Engineer: An arginine juts from a loop of our target, right beside a second arginine. The target is an HTH domain-containing protein from an Altiarchaeales archaeon, possibly just one domain of it, and the binder is an antibody Fv.

Target sequence: MKSELSPIDNAIVKTIKDARRPISTYKLAKETKLSWSTVNSHCYKLKSFGILDMMSKRTPFGQKKMLWSVVKRR

Starting antibody: VH: QVQLVQSGAEVKKPGASVKVSCKASGYTFTDYFMNWVRQAPGQGLEWMGWIYPDKGRTNYAQKVQGRVTMTADTSTSTAYMDLRSLRSDDTAVYYCARETWTSSPDDYEYRFVWGQGTTVTVSS VL: DIVMTQTPLSLSVTPGQPASISCKSSQSLLDSDGFTYLYWYLQKPGQPPQLLIYEASNRASGVPDRFSGSGSGTDFTLKISRVEAEDVGIYYCMQDLDDRMTFGQGTKVEIK

Predicted structure:
């Protein structure tokens, strides 16, 4: 089954692809001018389609941040 | 394995141009930003810019803006840095450097894979 | 562009003694994502730079634990607890906050 990406999905993917490094849900929401919850749900959908990777990184103060990147071939 | 192989040394006169190549292998060339960094003799490192080969998007250091053009040939996986209107203070070793990272469950680290360097000498 | 200022520019160290290098940035390197985009590199003669410390305080893979980084905001320090002969070279701090990376002037470390 071939899925088409929504305009929101396309905006999110473009923003992530143009970033040099993985980008947090917060910064992605700011850049796309979408709510955090909208970005979060779409990012998890895009991950399930194999379009995005998710990784975590801990700040020096112990806070765990979820970061998004486009799936890349090695 | 990731490799960046640069073109050979160049000797140029002031006012000329130089085009340094960086042939990439061992990864998907269009997926990663490619940086150019130079180092004049006895001097520190100076970032010149990067190119994102996917669409050829570039970002140049202010100091070289207007004199540099970075391009990428995706069919040959080769990045190019063209520096025009050369001056003697452009004499340097020029490096290409690809960003990379490694990850673990709770961390990732950014680092570079560096080319071997290309010596460009500008003298009258 | 963000200016990175290193001190000292040259350092002569007795083997086995500590060394400390300061790096100051013209603006905070703390991003809204909570990470500080400050890096330390060692360039040995005839070699490209090698990463020592990423994000101010994390030792890169393979780097001995005698190297440590600290600091936040605009003030950063690299420490070598016991300098060895293999540590000779030029140390650079570098920022990568704004996609227009800049390096400090470098600190040449040599054994006396």
């Amino acid at each position: 089954m071939k899925s088409e990406l929504s305009p929101i999905d396309n905006a999110i993917v473009k923003t992530i692809k143009d970033a040099r490094r993985p980008i947090s849900t917060y910064k992605l929401a700011k850049e796309t001018k979408l709510s955090w919850s909208t970005v979060n749900s779409h990012c998890y959908k895009l991950k399930s389609f194999g379009i995005l990777d998710m990784m975590s990184k801990r700040t020096p103060f112990g806070q765990k941040k979820m970061l998004w990147s486009v799936v890349k071939r090695r | 394995q990731v490799q960046l192989v640069q073109s050979g040394a160049e000797v140029k006169k002031p006012g000329a141009s130089v085009k340094v190549s960086c042939k990439a292998s061992g990864y998907t060339f269009t997926d990663y930003f490619m940086n150019w960094v130079r180092q004049a003799p006895g001097q520190g490192l100076e970032w010149m810019g990067w190119i994102y080969p996917d669409k050829g998007r570039t970002n140049y250091a202010q100091k070289v803006q207007g004199r540099v053009t970075m391009t990428a040939d995706t069919s040959t996986s080769t990045a190019y840095m063209d520096l025009r209107s050369l001056r003697s203070d452009d004499t340097a070793v020029y490096y290409c450097a690809r960003e990379t990272w490694t990850s673990s469950p709770d961390d990732y680290e950014y680092r570079f894979v560096w080319g071997q360097g290309t010596t460009v000498t500008v003298s009258s | 562009d963000i200016v990175m200022t290193q001190t000292p520019l040259s350092l002569s160290v007795t083997p086995g003694q500590p060394a400390s290098i300061s790096c100051k940035s013209s603006q905070s390197l703390l991003d809204s994502d909570g990470f500080t985009y400050l890096y330390w590199y060692l360039q040995k003669p005839g070699q490209p730079p090698q990463l020592l410390i990423y994000e101010a305080s994390n030792r890169a893979s393979g780097v001995p634990d005698r190297f440590s980084g600290s600091g936040s905001g605009t003030d950063f320090t690299l420490k070598i607890s016991r300098v060895e002969a293999e540590d000779v070279g030029i140390y650079y701090c570098m920022q990568d906050l704004d996609d227009r990376m800049t390096f400090g002037q470098g600190t040449k470390v040599e054994i006396k």

Analyst: Those arginines are R20 and R21, on a surface rich in positive charge. Numbering is sequential along each chain, with no antibody scheme. Antibody residues are labelled heavy-chain or light-chain, and the rest are the target's. Every structure and outcome here is a computed prediction, with no affinity measured.

Engineer: Does the mutant with heavy-chain F33H and Y52N hold the target more tightly?

Analyst: Seemingly not; its predicted grip stays similar. In CDR-H1, histidine keeps the phenylalanine's contact with R20 but loses A19. In CDR-H2, position 52 only grazes the target with either side chain. The starting design remains the running best.

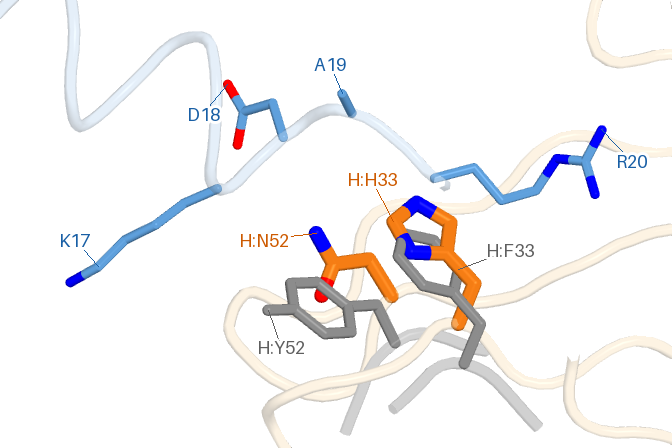
Heavy-chain F33H and Y52N beside K17, D18, A19 and R20, with old side chains gray, new ones orange and target residues blue. Here and below, any dashes link polar atoms that lie close in one sampled model; the discussion ignores those that don't recur across predictions.

Engineer: Imagine light-chain F35L with L97F. How would affinity compare?

Analyst: It is predicted to be comparable. In CDR-L1, leucine still leans on K57 but misses T59, which the ring reached. Position 97, in CDR-L3, has no lasting contact either way.

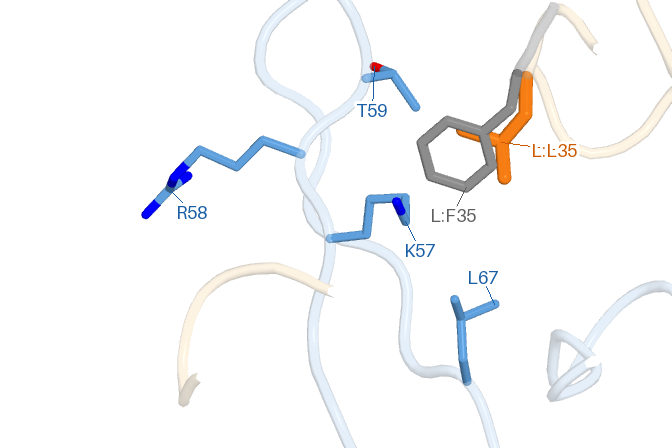
Light-chain F35L with K57, R58, T59 and L67.

Engineer: What happens if we go with heavy-chain T28Q and D107Q?

Analyst: Predicted binding is roughly unchanged. The CDR-H1 threonine's hydrogen bonds to the R73 and R74 backbone go, as does the CDR-H3 aspartate's salt bridge to K57. Those links appear dispensable here.

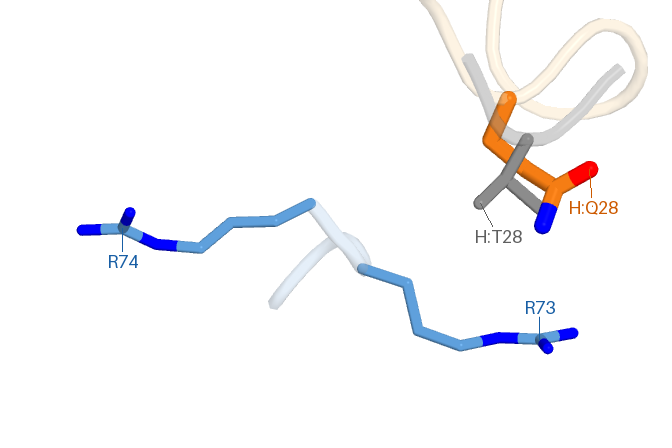
Heavy-chain T28Q with R73 and R74.

Engineer: After light-chain S32T, does the antibody attach better?

Analyst: No, about as before in the model. This CDR-L1 serine only skims Y26, K27 and K65. Threonine skims Y26 and K65, so its extra methyl seems to find little to do.

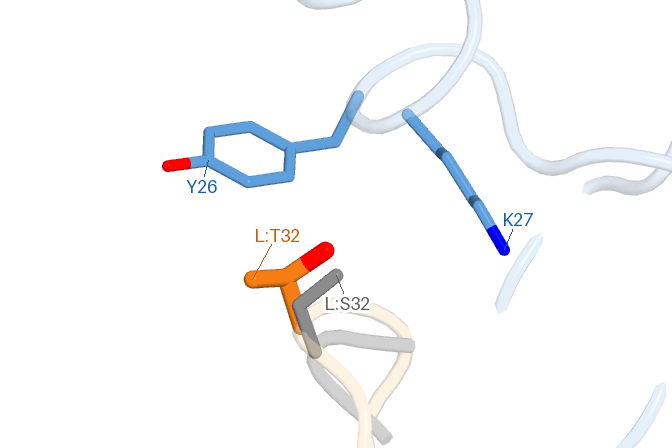
Light-chain S32T with Y26 and K27.

Engineer: Tell me if heavy-chain F33I with light-chain F35Y and L97E compromises binding.

Analyst: Yes, predicted binding is compromised. Isoleucine keeps R20 but loses A19, tyrosine adds a hydrogen bond to the K57 backbone, and glutamate finds no partner. Heavy-chain D54 also loses its salt bridge to K17, while light-chain D33 gains one to K65. No single edit can be blamed.

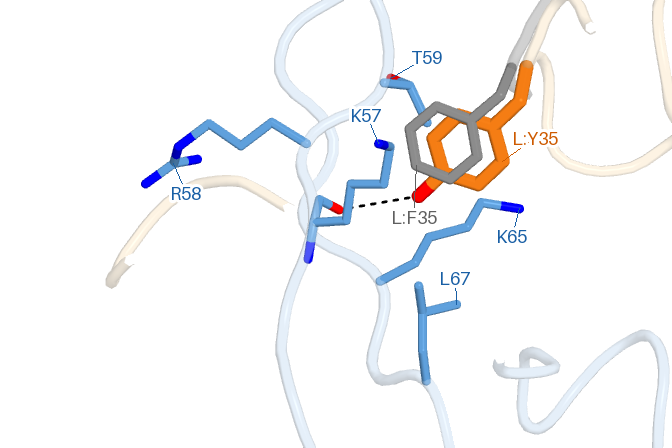
Light-chain F35Y with K57, R58, T59, K65 and L67.

Engineer: Does light-chain Y37F tighten the hold?

Analyst: Seemingly yes; predicted binding improves, and this becomes the running best. Either ring rests against R21, so the gains lie elsewhere in CDR-L1. Light-chain D33 now hydrogen-bonds to S24 and pairs with K65, and light-chain F35 reaches K65 too. Removing the hydroxyl may let the loop settle more snugly.

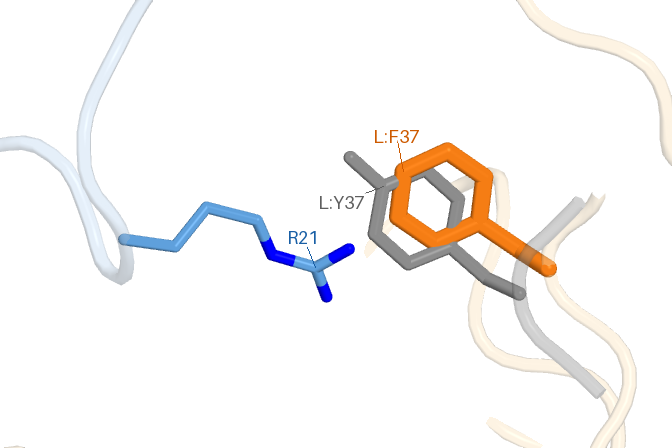
Light-chain Y37F with R21.

Engineer: Suppose the only difference from that running best is light-chain F35Y. How does affinity compare?

Analyst: Predicted affinity is lower. Phenylalanine lies across K57, R58, T59 and K65. Tyrosine gains a hydrogen bond to the K57 backbone but gives up R58 and K65. Its hydroxyl may pull the ring out of a better position, and both mutants carrying it have fared worse.

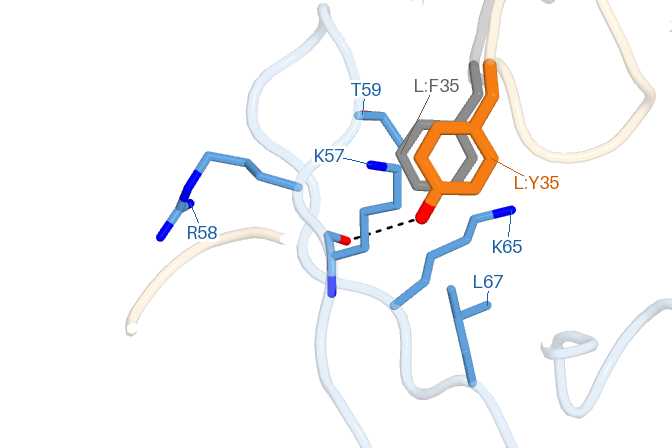
Light-chain F35Y with K57, R58, T59, K65 and L67.

Engineer: What happens with heavy-chain W101Y?

Analyst: Nothing much; predicted binding stays about level. The CDR-H3 tryptophan sits against P22 and K72, whereas tyrosine merely brushes M55 and S69. Heavy-chain R57 also loses its salt bridge to D18. The contacts don't explain why these losses cost so little.

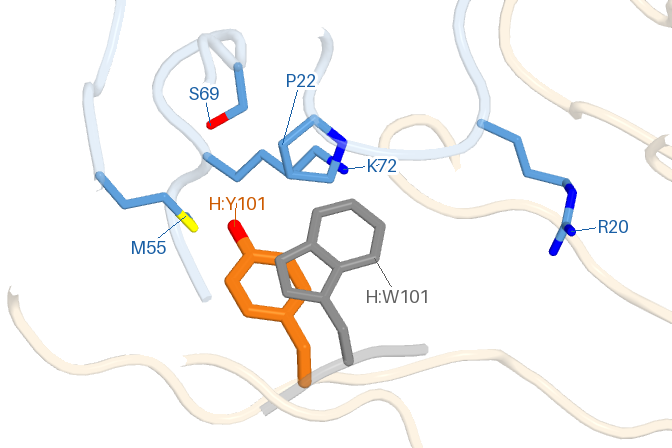
Heavy-chain W101Y with R20, P22, M55, S69 and K72.

Engineer: Does it attach better after heavy-chain D31Y?

Analyst: No, the prediction is about as before. The CDR-H1 aspartate touches K72 and hydrogen-bonds to it through its own backbone. Tyrosine loses that bond but lies along both K72 and R73, perhaps an even trade.

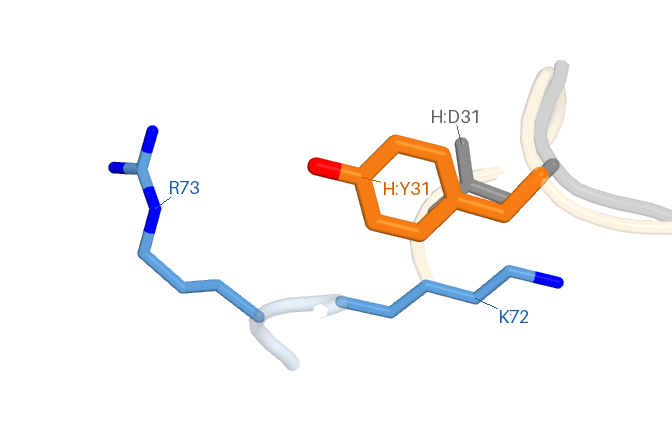
Heavy-chain D31Y with K72 and R73.

Engineer: Does heavy-chain Y52H with light-chain F37E and Y39R compromise binding?

Analyst: No, predicted binding is intact. Histidine keeps the hydrogen bond that tyrosine now makes to the K17 backbone. Glutamate replaces ring contact with a salt bridge to R21, while the new CDR-L1 arginine brings positive charge close to R20 and R21. Attraction and repulsion may cancel.

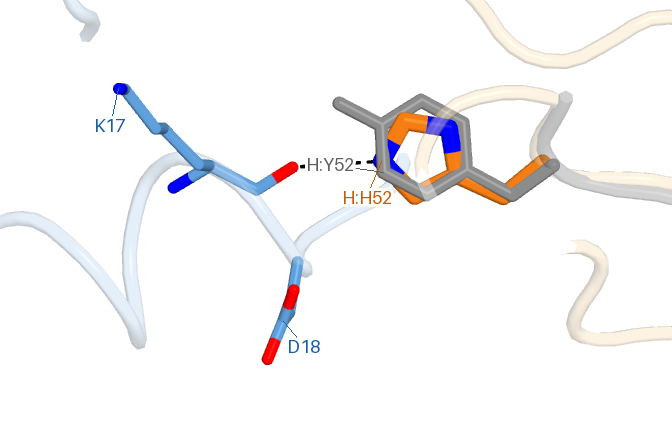
Heavy-chain Y52H with K17 and D18.

Engineer: Do heavy-chain Y52N and W101Y together give a tighter hold?

Analyst: Seemingly yes; the prediction improves, and both join light-chain F37 in the running best. Asparagine gives up the K17 backbone bond and hardly touches the target. The new tyrosine nestles against P22 and M55, leaving K72. Heavy-chain E99 gains a salt bridge to R21, and heavy-chain D106 engages R58 and K64. W101Y alone made little difference, as did Y52N alongside F33H, so the pair may cooperate in reseating CDR-H3.

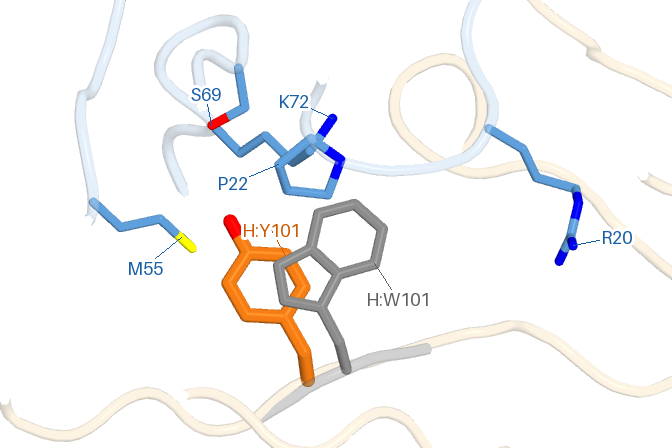
Heavy-chain W101Y with R20, P22, M55, S69 and K72.

Engineer: Imagine adding heavy-chain Y101H and D107N, plus light-chain G34V. How would affinity compare?

Analyst: It is predicted to be far lower. Histidine keeps P22 but loses M55. Asparagine loses the aspartate's K57 salt bridge and backbone bond to S56, while the CDR-L1 valine meets T59. Heavy-chain D106 also lets go of R58. CDR-H3 seems to peel away from the target strand, though I can't say which edit is responsible.

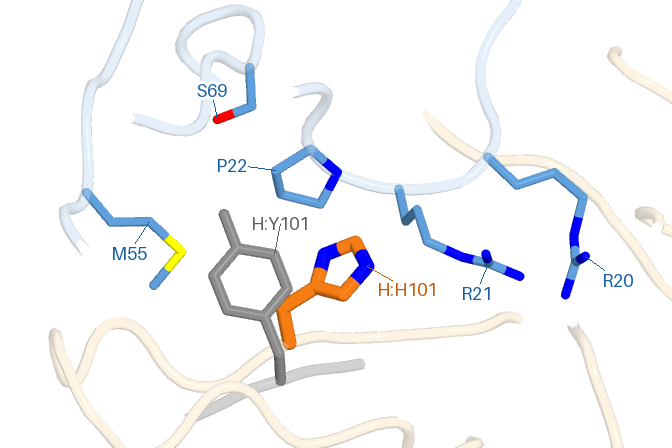
Heavy-chain Y101H with R20, R21, P22, M55 and S69.

Engineer: What happens with heavy-chain N52E and light-chain Y39R?

Analyst: Predicted binding gets much weaker. Glutamate puts negative charge next to D18, an acidic spot on this basic surface. Arginine loses the hydrogen bond that tyrosine now makes to R21, and heavy-chain D106 loses links to S56, R58 and K64. Repulsion from D18 is plausible, but the edits aren't separated.

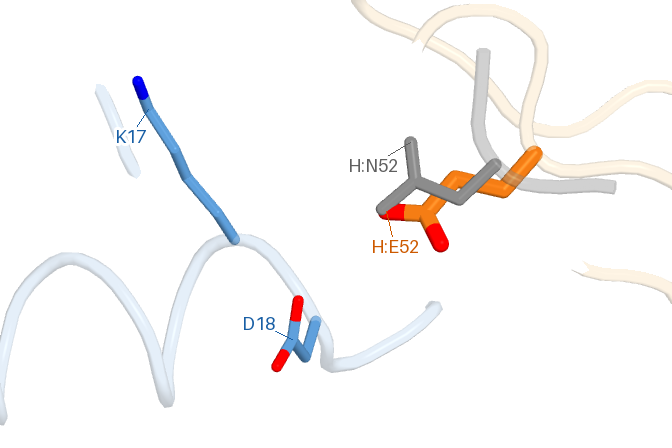
Heavy-chain N52E with K17 and D18.

Engineer: After heavy-chain F33R and Y110F with light-chain F35M, does it attach better?

Analyst: No, it is modelled as attaching far less well. The new arginine crowds R20 with like charge and loses A19. In CDR-H3, position 110 shifts from R21 and P22 to R20 and R21. Methionine keeps K57 and T59 but misses R58 and K65. Both repulsion and lost packing could contribute.

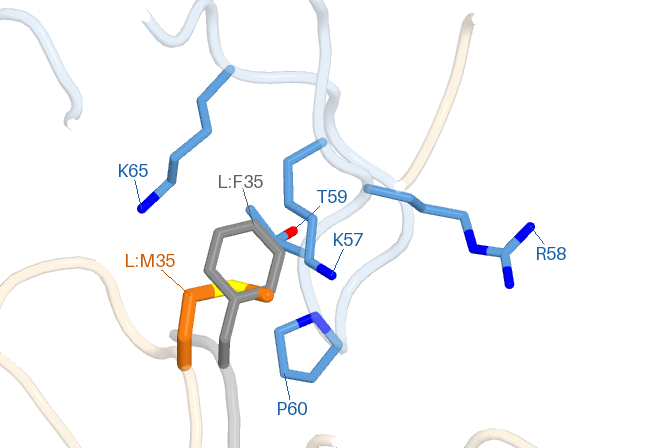
Light-chain F35M with K57, R58, T59, P60 and K65.

Engineer: Tell me if heavy-chain Y108G with light-chain D99V compromises binding.

Analyst: Yes, the prediction is weaker. The CDR-H3 tyrosine covers M55, K57 and L67, and its backbone hydrogen-bonds to K57. Glycine has no side chain and only grazes M55 and K57. In CDR-L3, valine forfeits the aspartate's salt bridge to R20. Either loss could matter.

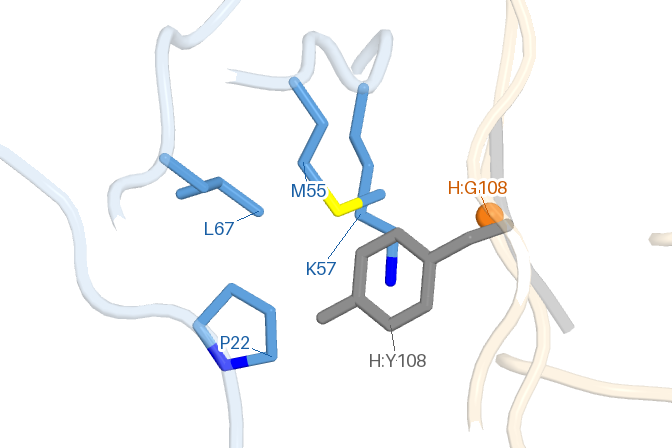
Heavy-chain Y108G with P22, M55, K57 and L67.

Engineer: Does heavy-chain Y110F alone hold on more tightly?

Analyst: Seemingly not; the predicted grip is similar. Both rings sit against R21 and P22, so the hydroxyl looks optional. That suggests the earlier drop involving this edit owed more to heavy-chain F33R, light-chain F35M or the combination.

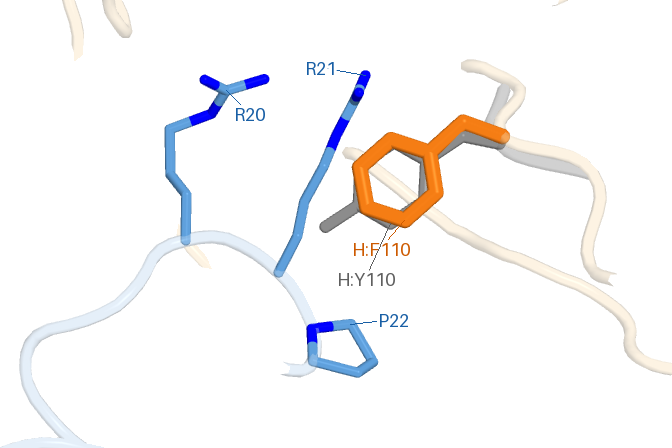
Heavy-chain Y110F with R20, R21 and P22.

Engineer: Picture the running best with heavy-chain Y32Q and Y108I, plus light-chain A56V. How would affinity compare?

Analyst: Predicted affinity is higher, so all three carry forward. In CDR-H1, glutamine drops the tyrosine's K72 contact and just brushes R20. Isoleucine keeps M55 and the backbone bond to K57, but no longer covers K57 or L67. Position 56, in CDR-L2, has no lasting contact before or after, and heavy-chain D107 loses its K57 salt bridge. The contacts don't explain the gain, and no edit can take sole credit.

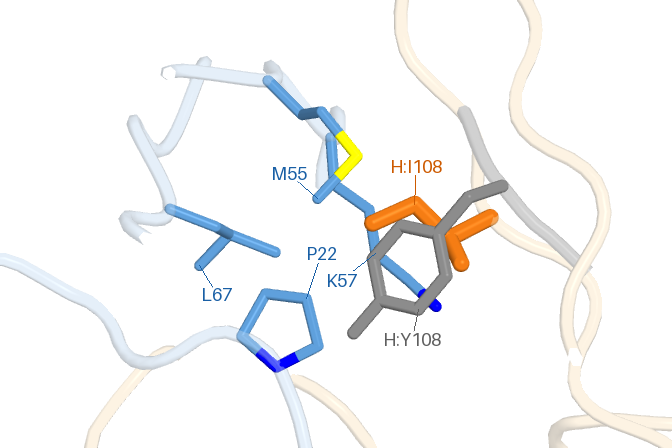
Heavy-chain Y108I with P22, M55, K57 and L67.

Engineer: What happens if we go with light-chain Y39Q?

Analyst: Predicted binding is roughly unchanged, so tyrosine stays. Its hydrogen bond to R21 disappears, but heavy-chain D107 regains K57, and light-chain D96 and D99 add contacts with R20, which may compensate.

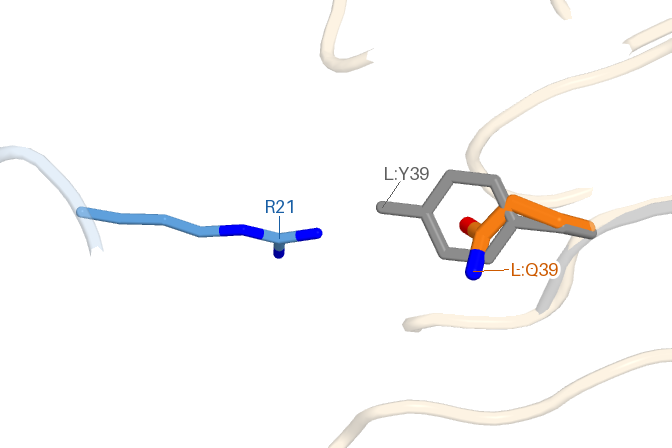
Light-chain Y39Q with R21.

Engineer: Which design comes out best overall?

Analyst: The one carrying heavy-chain Y32Q, Y52N, W101Y and Y108I with light-chain Y37F and A56V. It is predicted to bind far better than the start, with a confidently modelled interface.

Final antibody: VH: QVQLVQSGAEVKKPGASVKVSCKASGYTFTDQFMNWVRQAPGQGLEWMGWINPDKGRTNYAQKVQGRVTMTADTSTSTAYMDLRSLRSDDTAVYYCARETYTSSPDDIEYRFVWGQGTTVTVSS VL: DIVMTQTPLSLSVTPGQPASISCKSSQSLLDSDGFTFLYWYLQKPGQPPQLLIYEVSNRASGVPDRFSGSGSGTDFTLKISRVEAEDVGIYYCMQDLDDRMTFGQGTKVEIK

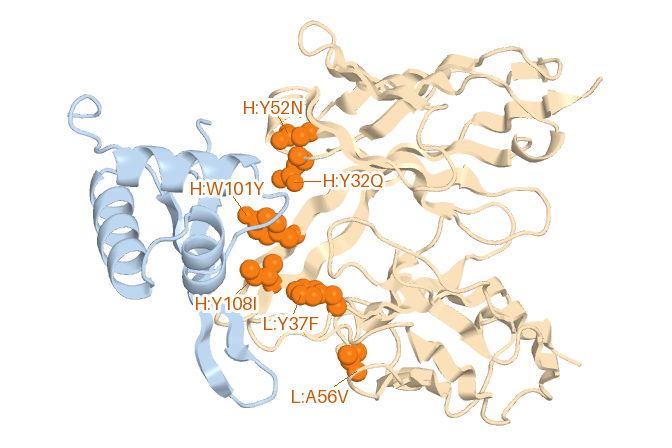
The whole final complex, with the target pale blue, the antibody pale orange and side chains that differ from the start as orange spheres.

Engineer: So what does this target want from a binder?

Analyst: The predictions favor acids and rings around R20 and R21. Heavy-chain E99 and light-chain D96 and D99 supply the negative charge, while heavy-chain F33 and Y110 supply flat surfaces for the arginines to lie against.

Along the strand from M55 to T59, they favor backbone hydrogen bonds from CDR-H3, with heavy-chain D106 pairing with R58 and K64. M55 is covered by tyrosine at heavy-chain 101, adopted together with a small neutral asparagine at 52, and by a hydrophobic side chain at heavy-chain 108. In CDR-L1, they favor phenylalanine over tyrosine at light-chain 35 and 37, with light-chain D31 and D33 meeting K27 and K65.

The clearest single edit to avoid is light-chain F35Y. On evidence from combined edits, the predictions also disfavor an acid beside D18, arginine at heavy-chain 33, stripping heavy-chain 108 to glycine while removing light-chain D99, and changes that pull heavy-chain D106 off R58.